Designing a minibinder against an archaeal KH domain-containing protein

The target is a KH domain-containing protein from an archaeon, or possibly one domain of it: MNSSEELQEWLKMVLSAMVSRPDEIEVEKKSDEMGVLYTVRMAKEDRGMLIGRGGINVNAVRTLLRHIGRMIDVRASLVLEMPPLKSQTDN

The starting minibinder is: SSKELKFLRDQVKKAKESNNPFVAVKIVIASIQLLLKKFPEDKEMKKELKEIIKFLKKELKEIAKENPERKEEIDELIKELDEIEKEIDQ

Every structure and shift in binding described here is a computer model's prediction, and none has been measured.

The first variant, L8->Y, ranks level with the starting design. In the binder's first helix, leucine lies against target I68, whereas the larger tyrosine meets target W10. One hydrophobic contact seems to substitute for another, and the starting design remains the current lead.

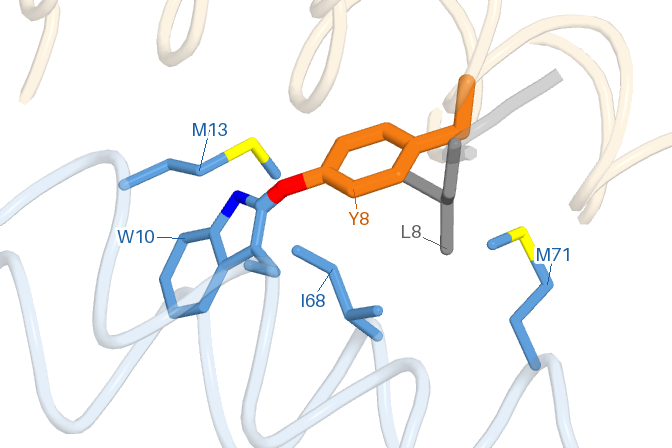
L8->Y beside target W10, M13, I68 and M71, with the old side chain gray, the new one orange and the target's residues blue. Here and below, any dashes link polar atoms that lie close in one sampled model; a bond that most other predictions lack is treated as absent in the text.

L35->H ranks far lower. This leucine in the second helix rests against target H67, I68 and M71, and with histidine the model finds no reliable binding arrangement. A polar ring probably fits poorly into this largely hydrophobic patch.

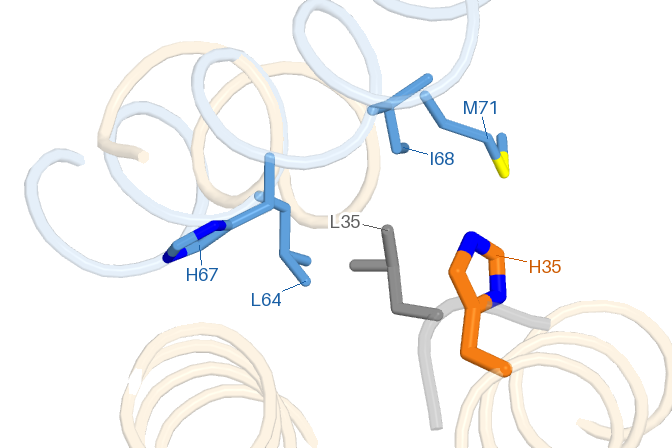
L35->H, overlaid on the earlier pose, with target L64, H67, I68 and M71.

With L49->P, the design ranks much lower, and its placement on the target becomes uncertain. Binder L49 only grazes target L64, so lost contact explains little. Proline lacks the backbone NH that helices use for hydrogen bonding, and it likely disrupts the third helix.

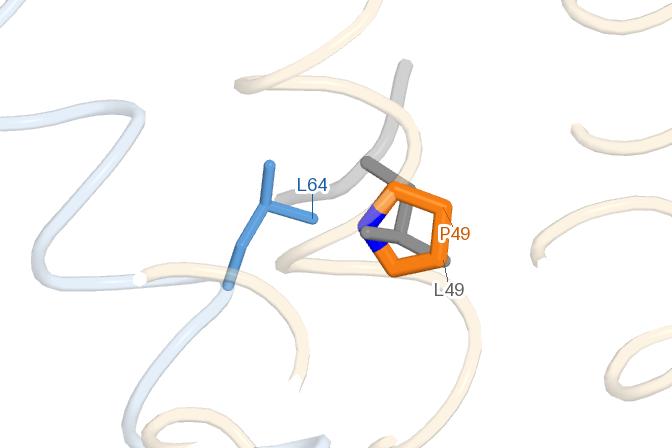
L49->P, overlaid on the earlier pose, near target L64.

R9->Q leaves the ranking essentially unchanged. The first-helix arginine forms a salt bridge with target E6, while neutral glutamine only touches that residue. The bridge between binder K16 and target E9 also disappears, suggesting that neither charge pair contributes much.

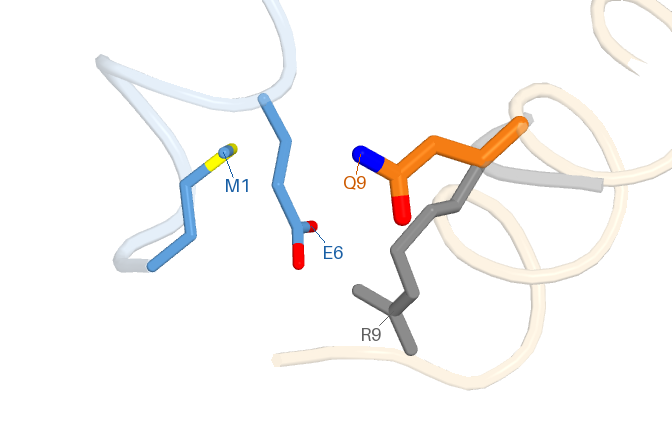
R9->Q with target M1 and E6.

I52->V ranks about the same as the current lead. Isoleucine in the third helix contacts target A60, T63 and L64. Valine, one carbon smaller, keeps the first two, so reaching L64 from here appears optional.

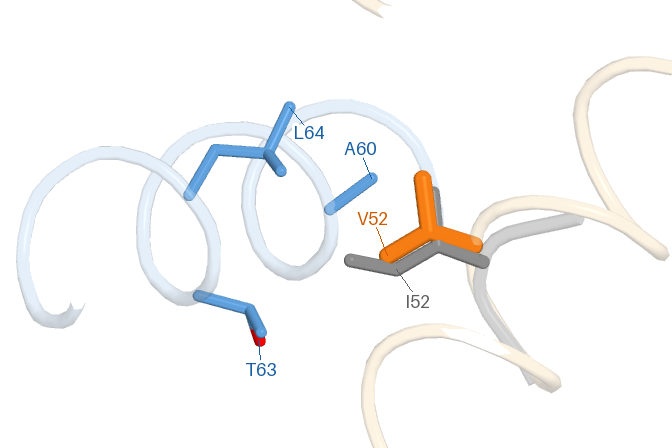
I52->V with target A60, T63 and L64.

The combination V28->A/K38->L/I63->H holds its rank. In the second helix, alanine keeps only a trace of valine's contact with target L64, and leucine takes over lysine's place against target M71. Binder position 63 has no consistent partner before or after. A loss and a gain could be cancelling, but this variant cannot separate them.

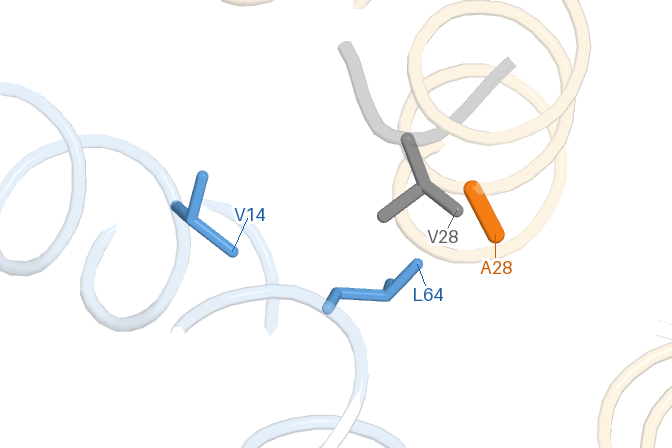
V28->A with target V14 and L64.

For M45->L, the ranking hardly moves. Both side chains lie against target H67 from the third helix, which suggests that either medium-sized hydrophobic residue can cover the ring.

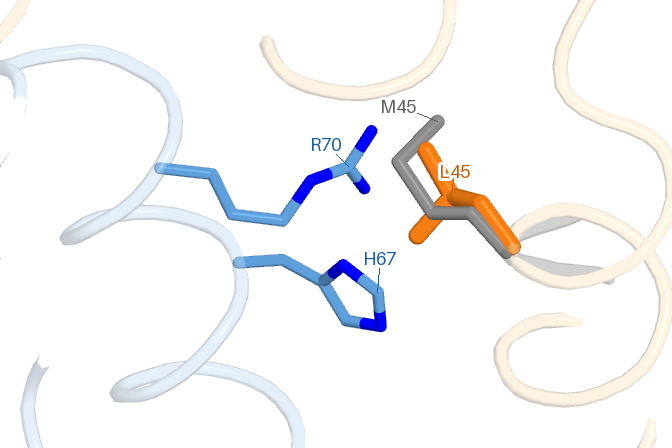
M45->L with target H67 and R70.

K38->M also ranks alongside the current lead. Methionine meets target M71 as lysine does, while binder V28 gains target I56 and binder L35 loses M71. Lysine probably contributes through its hydrocarbon stem, which methionine can replace.

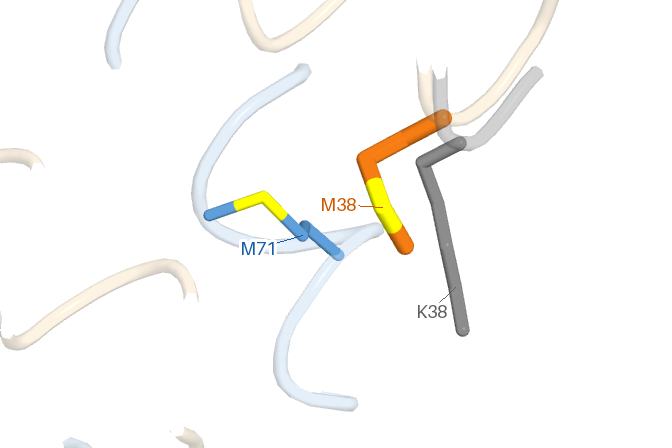
K38->M next to target M71.

E48->D makes no real difference to the rank. From the third helix, the shorter aspartate preserves glutamate's salt bridge to target R66, its hydrogen bond to H67 and its contact with T63. Either acid evidently reaches these partners.

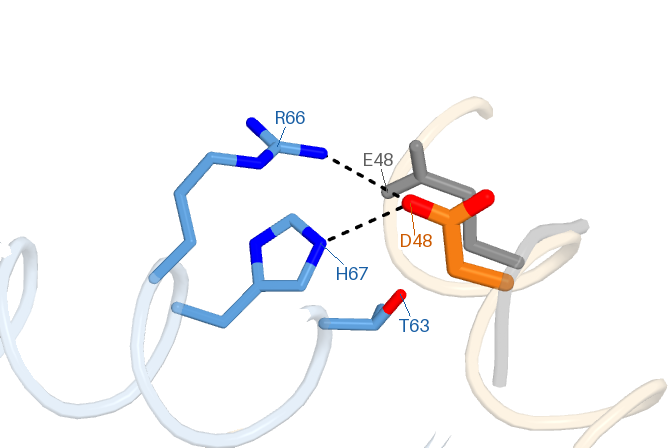
E48->D with target T63, R66 and H67.

S31->D ranks far below the current lead. The second-helix serine hydrogen-bonds to target W10, and the aspartate variant has no dependable predicted complex. Aspartate can accept hydrogen bonds too, but burying a larger, charged group among hydrophobic residues is probably costly.

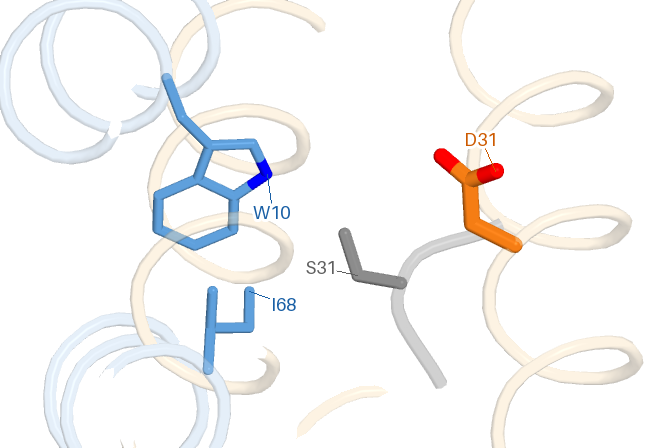
S31->D, overlaid on the earlier pose, with target W10 and I68.

R9->H ranks much like the current lead. Histidine gives up the salt bridge to target E6 and makes no lasting contact of its own. Together with the glutamine result, this suggests that binder position 9 carries little of the interface.

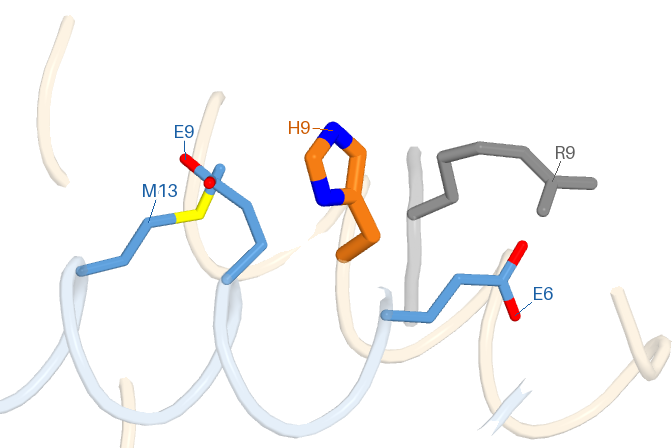
R9->H with target E6, E9 and M13.

R9->L/K16->Y/L35->R drops far lower in rank, and the model cannot place it with confidence. The changes remove the binder's salt bridges to target E6 and E9 and put a charge where leucine met target H67, I68 and M71. Since each bridge has proved dispensable and binder L35 sensitive, the arginine is the likeliest cause, though it is not tested alone.

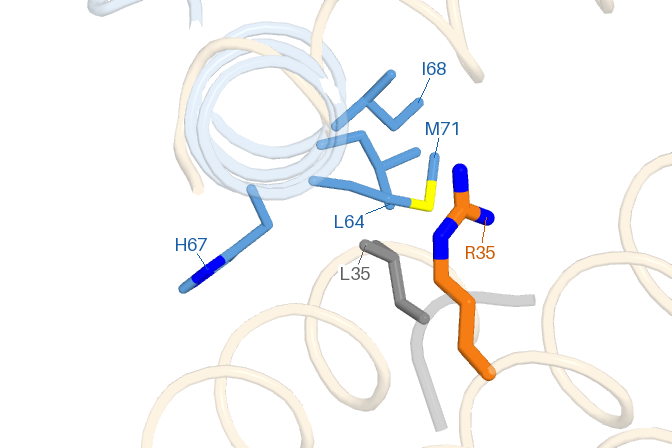
L35->R, overlaid on the earlier pose, with target L64, H67, I68 and M71.

With I27->V, the rank stays about where it was. In the second helix, isoleucine brushes target W10 and V14, and valine brushes W10 and M13. Such light contact presumably leaves little to lose by trimming a carbon.

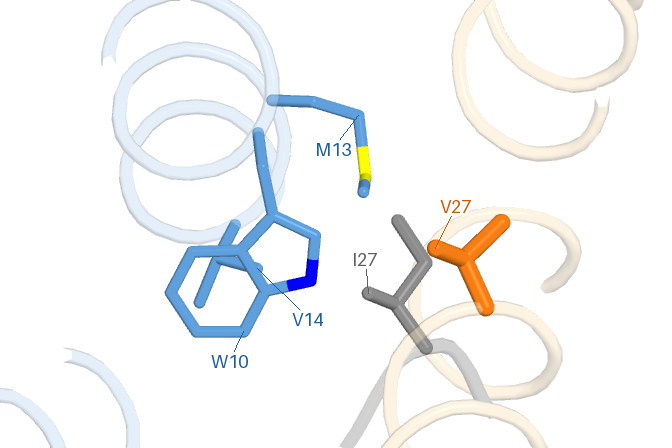
I27->V with target W10, M13 and V14.

V12->F ranks higher and becomes the current lead. The first-helix valine contacts target E9, W10 and M13, whereas phenylalanine concentrates on M13, and the bridge from binder K16 to target E9 is lost. A broad aromatic ring often sits well against methionine, which may explain the gain despite the narrower set of partners.

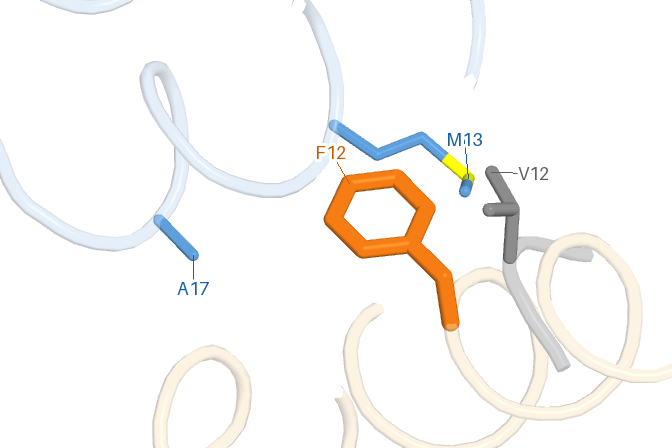
V12->F near target M13 and A17, with the old binder overlaid on the new pose.

Added to that design, E66->K ranks higher and is carried forward. Neither side chain at this third-helix position holds a contact with the target, although binder I27 now settles against target M13. The contacts offer no direct explanation, and the charge reversal may act through the binder's own structure or longer-range electrostatics.

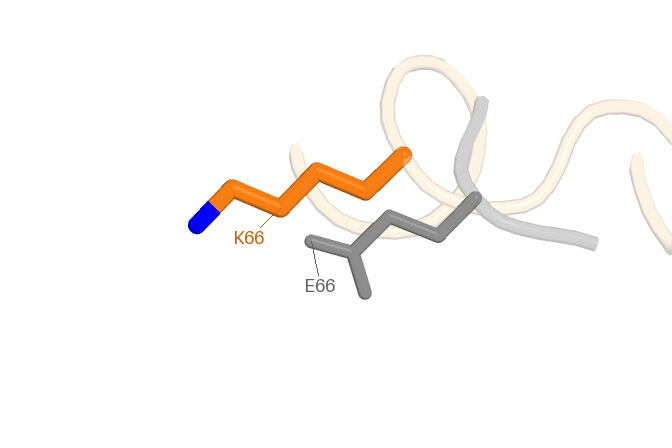
E66->K, with no target residue close enough to be drawn.

I52->K/F55->M/E59->K ranks higher than the current lead and replaces it. All three changes lie in the third helix. Binder K52 keeps target A60 but releases T63 and L64. Binder M55 only skims target N57, where phenylalanine lay against both I51 and N57. Binder K59 retains glutamate's contact with target G55 and adds I51, plausibly using its long stem.

Elsewhere, binder L5 gains target W10 and I68, and binder N19 gains a backbone hydrogen bond with target R53. The binder may be seating itself better overall, but no single change can take the credit.

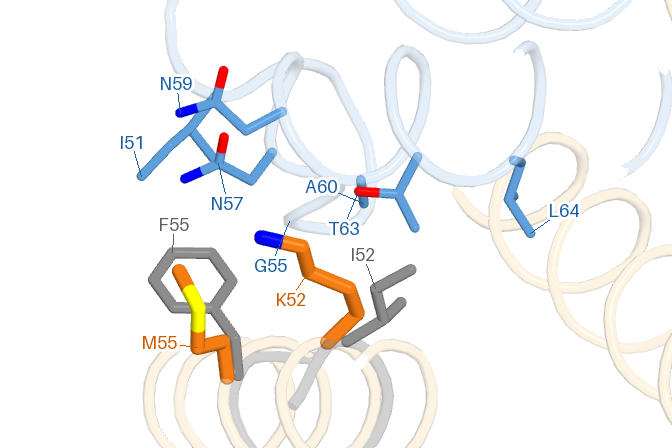
I52->K and F55->M with target I51, G55, N57, N59, A60, T63 and L64.

V25->A/I27->L/E51->Q ranks lower and is not kept. In the second helix, alanine nearly loses valine's hold on target G54 and I56, while leucine preserves the contacts with target M13 and V14. Binder position 51 stays off the interface. The bond from binder N19 to target R53 also goes, as do the links from binder L5 to target I68 and binder R9 to target E6. Weaker packing at binder position 25 is a plausible cause, but the changes are not separated.

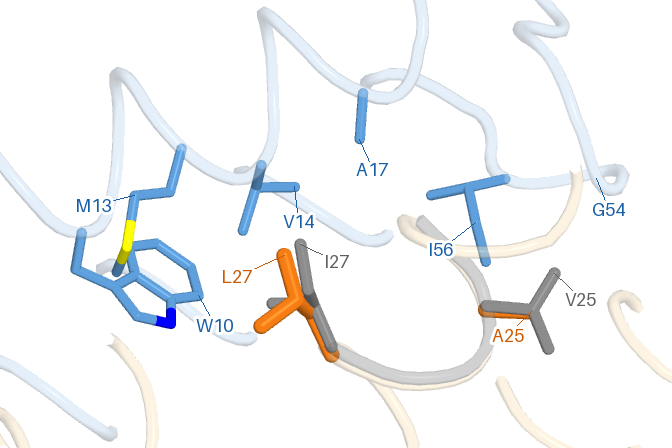
I27->L and V25->A with target W10, M13, V14, A17, G54 and I56.

The best design therefore carries V12->F/I52->K/F55->M/E59->K/E66->K. It ranks far higher than the start and has a confidently predicted interface. Its sequence is: SSKELKFLRDQFKKAKESNNPFVAVKIVIASIQLLLKKFPEDKEMKKELKEKIKMLKKKLKEIAKKNPERKEEIDELIKELDEIEKEIDQ

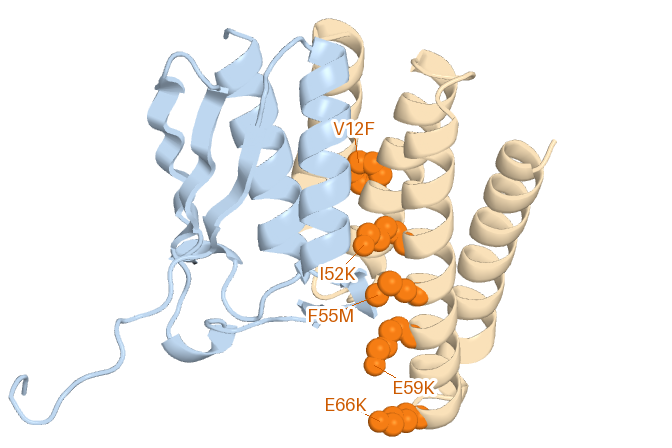
The final complex, with the target pale blue, the binder pale orange and the side chains that differ from the start as orange spheres.

The predictions favor a mostly hydrophobic face against the target's helices. Binder position 35 suits leucine against target H67 and I68, position 31 a small, neutral hydrogen-bonding residue beside target W10, and position 12 an aromatic ring on target M13. Binder L5 extends this face across target W10, I68 and I72. Binder N19, P21 and V25 engage the target stretch from R53 to I56, where keeping valine's bulk looks prudent.

Around that face, the predictions allow more freedom. Binder position 48 accepts either acid opposite target R66 and H67, position 45 methionine or leucine, and position 38 a side chain with enough hydrocarbon to meet target M71. Lysine is favored at binder position 66, and at 52 and 59 in combination with M55. The salt bridges to target E6 and E9 appear expendable. The things to avoid are polar or charged replacements for binder L35, an acid at position 31 and proline within the third helix.